# Designing a minibinder against an HTH cro/C1-type domain-containing protein

A lysine projects from one helix of the target, a positive charge with leucine and valine side chains for neighbours. It belongs to an HTH cro/C1-type domain-containing protein from Enterococcaceae, and our question is what a binder should offer such a mixed surface.

The target's sequence is: MFYGKSLQLARMLHGLSRKELGERLNVTEQSIWQFEKQMTEPSFENVLQLKNILQVKSSFSLNNQLLHKHFQRIILLTVKQMLFLEKKRTVKLSI

The starting minibinder, 87 residues long, is: MDKNVELIKVAVEYLFELAENGGMSLEEVKKEVKEILEKGGKLIRLKAKVARKNGDIEKANRLLKDFRNIKVKARKEIEKYEREEAQ

Structure prediction before any mutation:
């Protein structure tokens, strides 16, 4: 079960552009875009590289349904935390 | 598109994909979407205020427009699911 949006969120939360992630996987920026849009599926080798680059230990697996649910919750919590921290930073700039 | 606006957009899209694929109940998705849009809205409005203060009116307008588009699309998506549920 491949969720292109999960890949996109994980990449964005690590502060990586599609170009930067592509360089690490030795694929084009367009290939990353296609993975995120679910137009193509990453190869098995690409999946292993993604797990390593995105620092997914035993808690993240594109192929494990139980770990997939934990990853969903962690991703959403991280998005909320990012929005909160960015708001605090922006408040300082607005004063 | 601003990176924070894009993050909000993709997070909301992800939540609706979870509803579609059975990864999360529609009730939980509605709750999570509401929270993301509330927290995101506070951030984006502040960023727009800062942009206006700095004289960048185009940036402020784009931030608000892009965020408003996310909200409109989310509302339409929820309405779609509610129509399907009622049938």
């Amino acid at each position: 079960m491949f969720y292109g949006k999960s890949l996109q969120l994980a990449r964005m939360l690590h502060g990586l552009s599609r170009k930067e992630l592509g360089e690490r996987l030795n694929v084009t920026e367009q290939s990353i875009w296609q993975f995120e849009k679910q137009m193509t599926e990453p190869s098995f080798e690409n999946v292993l590289q993604l797990k390593n680059i995105l620092q997914v230990k035993s808690s993240f697996s594109l192929n494990n349904q139980l770990l997939h649910k934990h990853f969903q919750r962690i991703i959403l919590l991280t998005v909320k935390q990012m929005l909160f921290l960015e708001k605090k930073r922006t408040v300082k700039l607005s004063i | 598109m601003d990176k924070n606006v894009e993050l909000i957009k993709v997070a909301v899209e992800y939540l609706f994909e979870l509803a579609e694929n059975g990864g999360m109940s529609l009730e939980e998705v509605k709750k999570e979407v509401k929270e993301i849009l509330e927290k995101g809205g506070k951030l984006i409005r502040l960023k727009a205020k800062v942009a206006r203060k700095n004289g960048d009116i185009e940036k402020a307008n784009r931030l608000l427009k892009d965020f408003r588009n996310i909200k409109v699309k989310a509302r339409k998506e929820i309405e779609k699911y509610e129509r399907e549920e009622a049938q």

Every structure and binding effect here is computed rather than measured.

That lysine is the target's Lys80, and it pairs with Glu32 and Glu35 on the binder's second helix, which continues past target Leu83, Lys87 and Thr90. The binder's first helix covers target Leu9, Met12, Leu76 and Val79, and its Glu17 pairs with target Lys5. Each round makes substitutions in the binder, working from the best design so far and comparing against it.

1. Does Asn4Tyr + Leu46Met + Val50Asn strengthen the predicted hold on the target? No, predicted binding stays roughly where it was. On the first helix, Tyr4 reaches target Met82 and hydrogen-bonds to target Glu86, which Asn4 only grazes. On the second, Met46 covers target Thr90 and Val91 as leucine does, Asn50 adds a hydrogen bond to Thr90's backbone, and binder Lys47 gains a salt bridge to Glu86. These polar links may merely replace bonds to water. We keep the starting design.

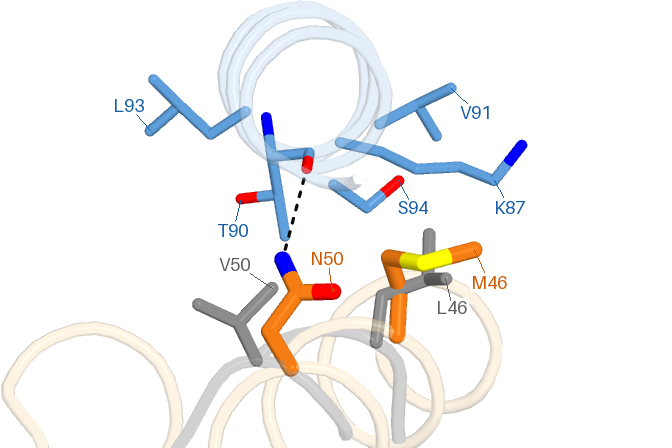
Leu46Met and Val50Asn near target Thr90, Val91 and Ser94, with old side chains gray, new ones orange and target residues blue. In every panel, a dashed line is a polar contact in that particular model; the description keeps to bonds found in a majority of the models.

2. Is Asn54Lys a predicted gain, a loss, or neutral? Neutral. Neither side chain makes a lasting contact with the target from this spot on the second helix, so the added charge probably has nothing to act on.

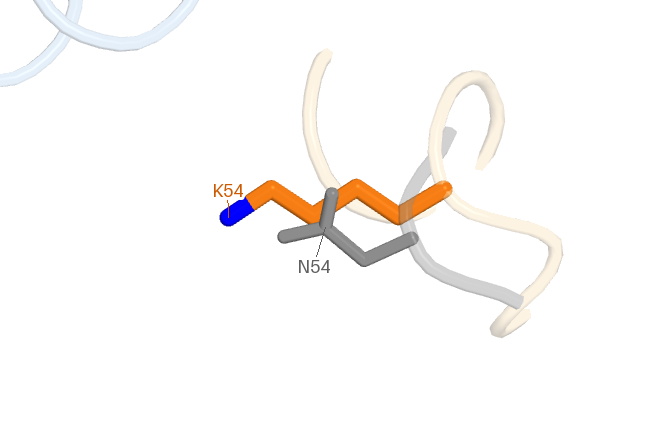
Asn54Lys, with no target residue close enough to be drawn.

3. Does Glu17Tyr + Met24Trp + Leu43Tyr damage modelled binding? It does; predicted binding suffers. Tyr17 trades the salt bridge with target Lys5 for a hydrogen bond to target Gln38, although binder Glu13 now pairs with that lysine. In the binder's loop, Trp24 spreads over target Lys69, Arg73 and Leu76, where methionine makes scant contact. On the second helix, Tyr43 lets go of target Leu83. The new contacts apparently fail to repay those lost, but we cannot blame any one substitution.

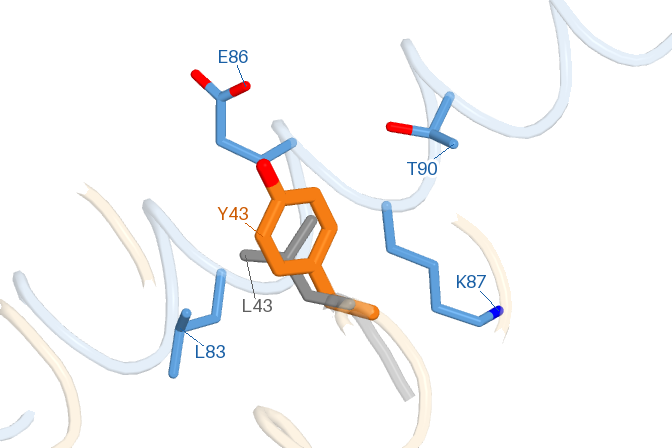
Leu43Tyr beside target Leu83, Glu86, Lys87 and Thr90.

4. Suppose we make Glu32Tyr alone: would we expect a poorer binder? Yes, a poorer one is predicted. Tyr32 leans on target Leu76 in place of the salt bridge to target Lys80, and binder Ile36 loses touch with that lysine too. Hydrophobic contact seems a poor exchange for this charge pair.

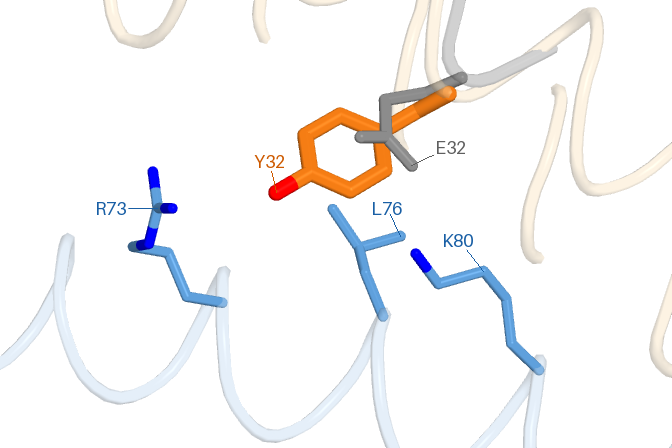
Glu32Tyr with target Arg73, Leu76 and Lys80.

5. Is predicted binding preserved with Asn4Ile? Yes, essentially preserved. Ile4 rests more fully against target Glu86 than asparagine does, but a hydrocarbon offers a carboxylate little. Binder Lys47 pairs with Glu86 while approaching the like charge of target Arg89, effects that may cancel. The starting design stays.

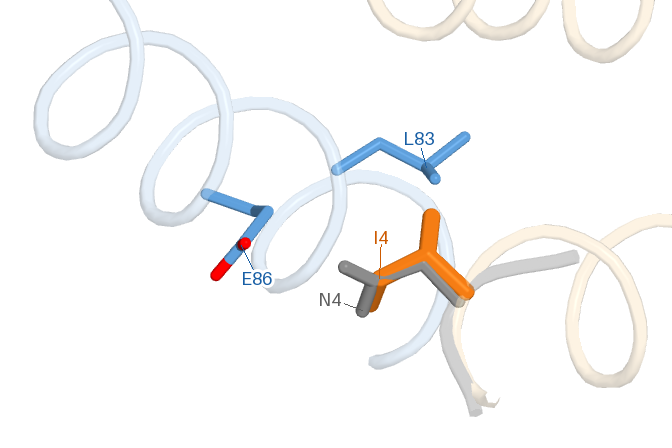
Asn4Ile next to target Leu83 and Glu86.

6. Does Asn4Gly + Tyr14Leu + Lys39Ala tighten the modelled grip? No, predicted binding gets much weaker. The variant cannot be placed reliably, so we can reason only from what is removed. Tyr14, on the first helix, spans target Lys5, Ser6, Leu9 and Leu76, while Lys39, on the second, lies along target Lys80 and Leu83. Shrinking both could leave gaps, and glycine can loosen a helix, but these effects are not separated.

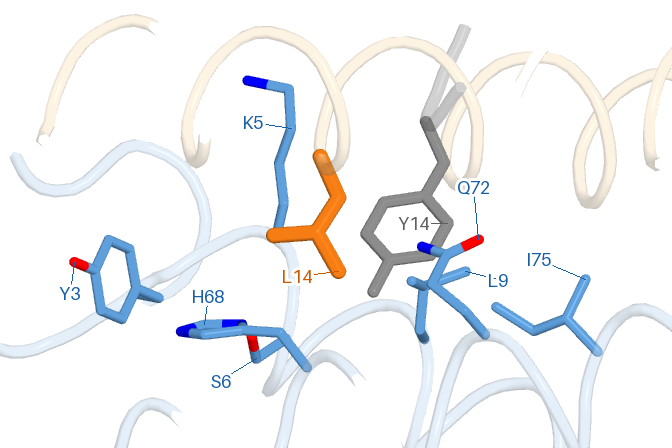
Tyr14Leu among target residues including Tyr3, Lys5, Ser6 and Leu9.

7. Would you call Asn4His + Val10Ser + Leu43Thr a gain, a loss, or neutral? A predicted loss. His4 settles against target Glu86, and Thr43 swaps leucine's packing with target Leu83 for a hydrogen bond to its backbone. On the first helix, Ser10 abandons valine's contacts with target Gln8 and Leu9, and binder Glu17 loses its salt bridge. Together, the small polar side chains plausibly leave hydrophobic surface uncovered.

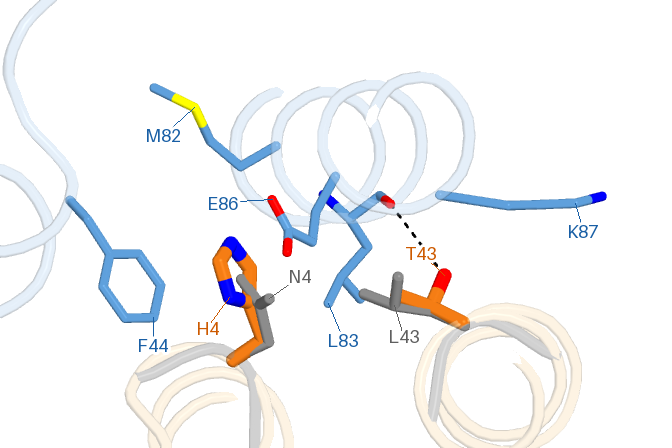
Leu43Thr and Asn4His near target Leu83, Glu86 and Lys87, with the old binder laid onto the new pose.

8. Does Leu7Phe harm computed binding? It does; the prediction worsens. From the first helix, Leu7 nestles among target Met12, Leu13, Val79 and Met82. Phenylalanine is also hydrophobic, but its rigid ring may be too bulky there. With no trustworthy placement of the variant, that remains an inference.

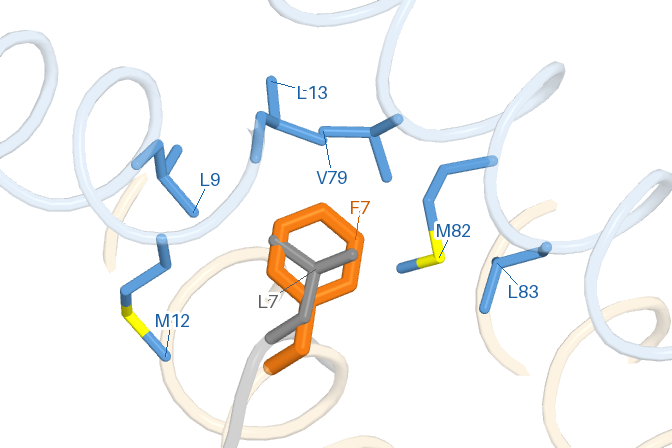
Leu7Phe amid target Met12, Leu13, Val79 and Met82.

9. Suppose Ala11Tyr were present: would the binder be predicted to do worse? Yes, it would. Ala11, on the first helix, sits against target Val79, whereas tyrosine reaches target Leu9, Phe71, Gln72 and Ile75. The binder shifts, pulling its Leu7 off target Val79 and Met82 and its Ile8 off target Leu83. The ring appears to find room at its neighbours' expense.

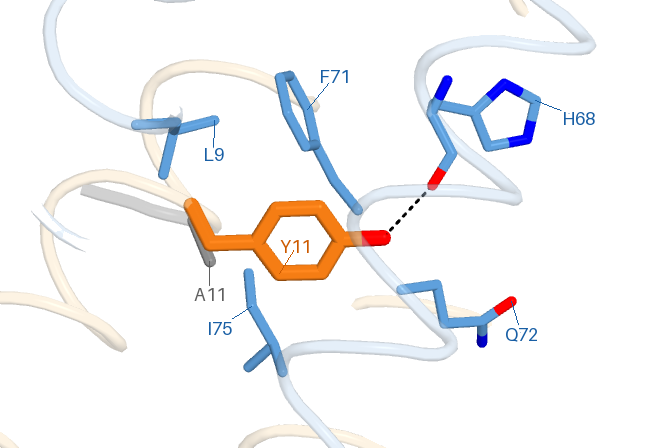
Ala11Tyr near target Leu9, Phe71, Gln72 and Ile75, with the old binder superimposed on the new pose.

10. Does modelled binding survive Glu6Ile + Ala11Trp + Glu17Thr? No, it is predicted to fall sharply, and no dependable arrangement of the complex emerges. The original first-helix residues touch target Met12, Val79 and Lys5, respectively. Tryptophan may crowd the space alanine fits, and threonine cannot form a salt bridge, though each substitution's share is unknown.

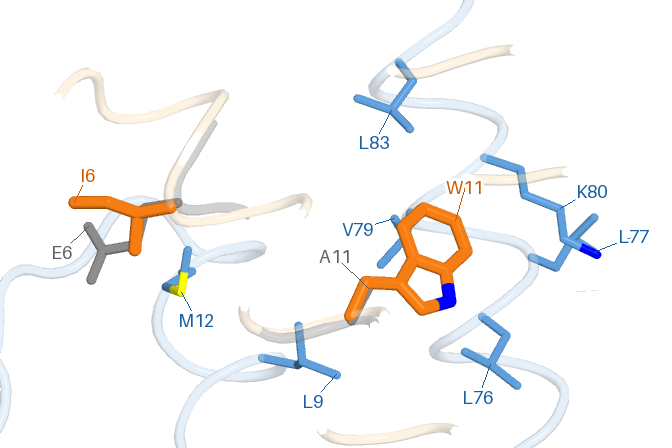
Ala11Trp and Glu6Ile near target Leu9, Met12 and Val79, with the variant laid onto the earlier design's pose.

11. Does Leu7Ile + Lys39Leu + Leu46Ala strengthen the predicted hold? Yes, predicted binding strengthens. Ile7 keeps target Met12, Val79 and Met82 while releasing Leu13, and Ala46 keeps target Thr90 while releasing Val91. Binder Val10 and Ala11 gain contact with target Lys5 and Leu9, respectively. Leu39 covers target Lys80 and Leu83 as lysine does, but without putting one positive charge beside another. That is an appealing explanation, although nothing isolates it. All three substitutions carry forward into the best design so far.

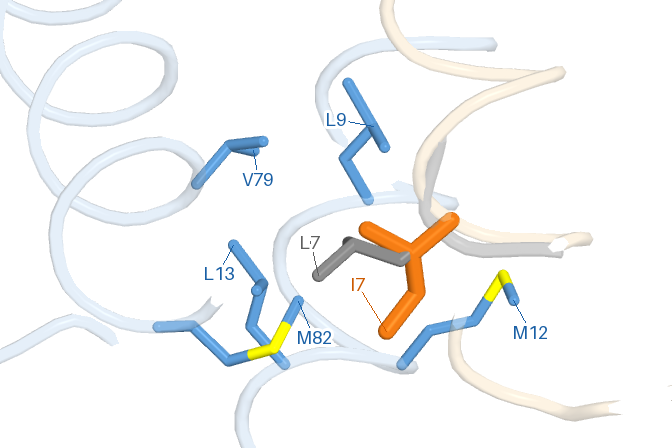
Leu7Ile with target Leu9, Met12, Leu13, Val79 and Met82.

12. Is Lys3Tyr a gain, a loss, or neutral? A predicted gain. Near the start of the binder's first helix, lysine only brushes target Met12. Tyrosine lies against it and hydrogen-bonds to its backbone, and binder Met24 picks up target Gln72. Aromatic rings pair well with methionine, and combining that packing with a hydrogen bond probably explains the benefit. Lys3Tyr joins the best design so far.

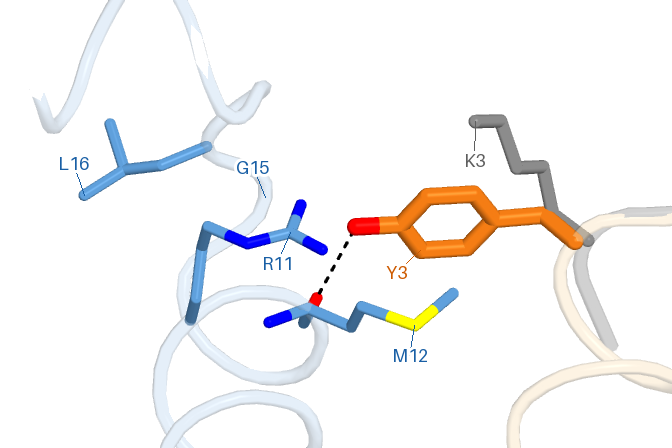
Lys3Tyr beside target Arg11, Met12, Gly15 and Leu16.

13. Does Val10Tyr + Asn21Tyr + Ala46Ile damage modelled binding? It does; predicted binding suffers badly. Tyr10 leaves valine's place against target Lys5, Gln8 and Leu9 for target Met12, which binder Glu6 stops touching. At the end of the first helix, Tyr21 largely loses asparagine's contact with target Met1 and Tyr3. Ile46 regains target Val91, but that apparently cannot offset the disturbance along the first helix.

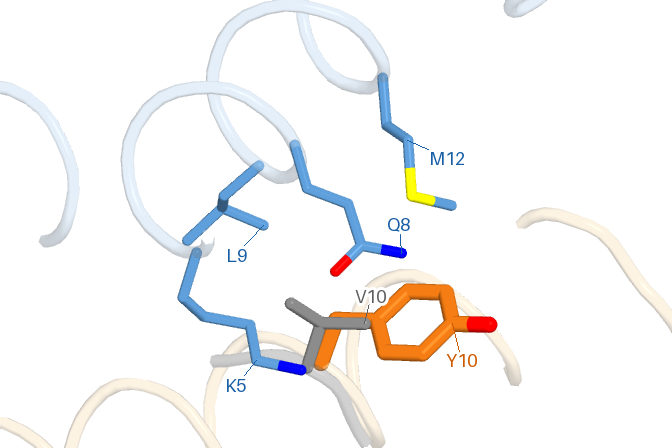
Val10Tyr with target Lys5, Gln8, Leu9 and Met12.

14. Suppose we make Glu32Gln: would we expect a poorer binder? Yes, a far poorer one is predicted. Gln32 touches target Gln72 instead of bridging to target Lys80, and binder Ile7, Val10 and Leu18 lose contacts. Glutamine keeps glutamate's size without its charge, so this result, together with Glu32Tyr, suggests that the charge is what matters.

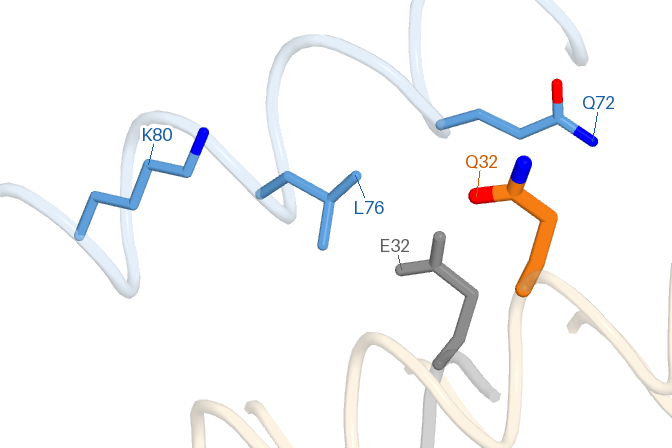
Glu32Gln near target Gln72, Leu76 and Lys80.

15. Is predicted binding preserved with Glu17Met? No, it is greatly reduced in the model. Met17 still lies against target Tyr3 and Lys5, but the salt bridge is gone and some other first-helix contacts slip. Binder Glu13 pairs with Lys5 instead, as in round 3, again without rescue. Where the acid sits seems to matter.

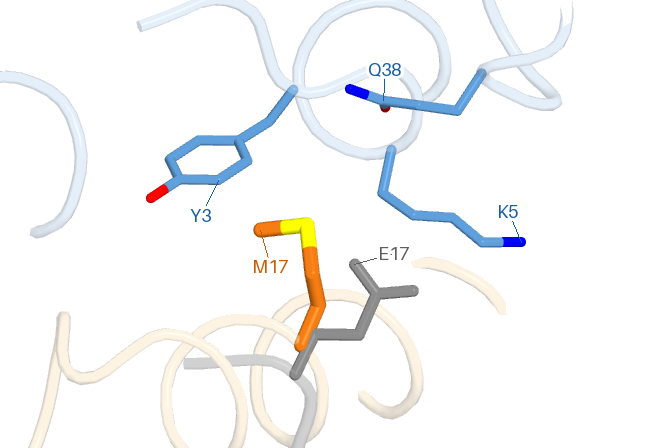
Glu17Met beside target Tyr3, Lys5 and Gln38.

16. Does Tyr3Ile + Val10Trp + Leu18Phe improve the computed grip? No, predicted binding gets far weaker. Binder Ile3 still touches target Met12 but cannot make tyrosine's hydrogen bond. Trp10 extends to target Met12 and Ile75 and bonds to the backbone of target Lys5. Further along the first helix, Phe18 leaves target Tyr3 for Leu67, His68 and Lys69. A wider reach need not mean a better fit, though the cause here cannot be singled out.

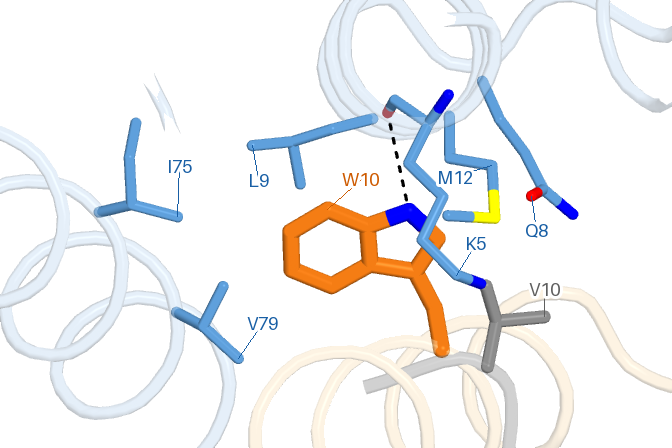
Val10Trp among target Lys5, Gln8, Leu9, Met12, Ile75 and Val79.

17. Would you call Glu6Asn a gain, a loss, or neutral? A predicted loss. Both side chains rest against target Met12, and the only contact to disappear is a distant one, between binder Met24 and target Gln72. The contacts do not explain this result.

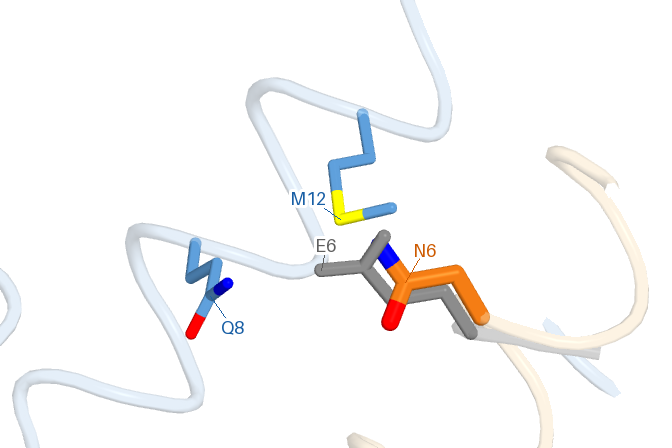
Glu6Asn next to target Gln8 and Met12.

18. Does Val10Leu + Leu39Glu + Ala46Met harm modelled binding? It does; the predicted loss is large. Leu10 retains target Gln8 and Leu9 but loses Lys5, Met46 adds target Val91, and binder Tyr14 comes off target Leu76. You might expect Glu39 to pair with target Lys80, yet it gives up leucine's contacts with both that lysine and target Phe84, keeping only Leu83. Lost packing is a plausible cause, with the blame unresolved.

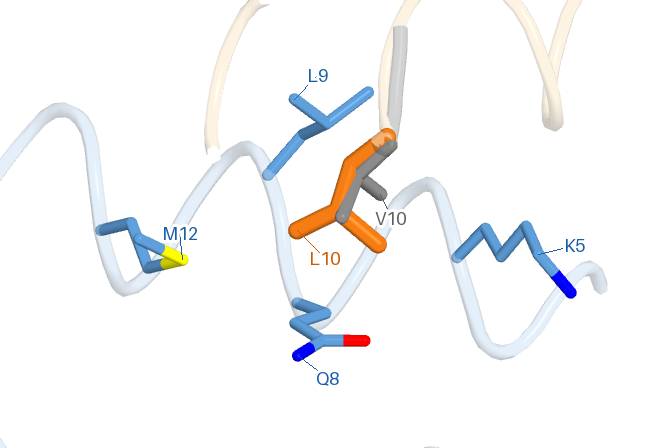
Val10Leu with target Lys5, Gln8, Leu9 and Met12.

The best design overall comes from round 12. It carries Lys3Tyr + Leu7Ile + Lys39Leu + Leu46Ala, has a confidently modelled interface, and is predicted to bind far better than the starting design.

Its sequence is: MDYNVEIIKVAVEYLFELAENGGMSLEEVKKEVKEILELGGKLIRAKAKVARKNGDIEKANRLLKDFRNIKVKARKEIEKYEREEAQ

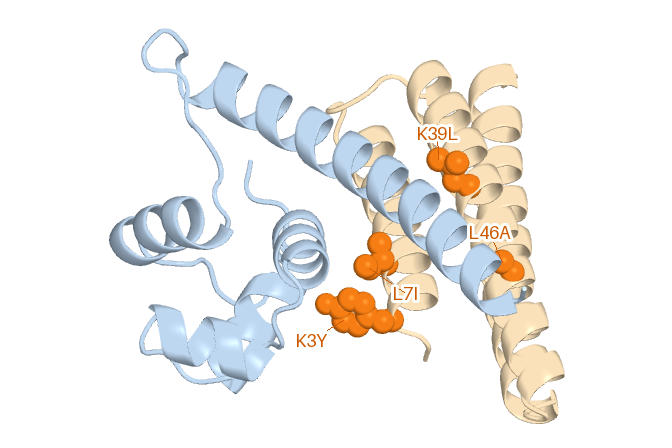
The whole final complex, with the target pale blue, the binder pale orange and the side chains that differ from the start as orange spheres.

So what does this target want from a binder? The predictions favor a snug hydrophobic face with well-placed acids: binder Glu17 against target Lys5, and binder Glu32 against target Lys80. They also favor tyrosine at binder position 3 against target Met12, an aliphatic side chain at 7 among target Met12, Val79 and Met82, and a small one at 11. Glutamate is preferred to asparagine at 6, for reasons that remain unclear.

More tentatively, since the evidence comes from combined substitutions, they favor binder Val10, Tyr14, Leu39 and Leu43, with alanine sufficient at 46. They argue against neutralizing either of those lysine-paired glutamates, putting aromatic rings at 7 or 11, and adding bulk that gains new contacts by displacing existing ones.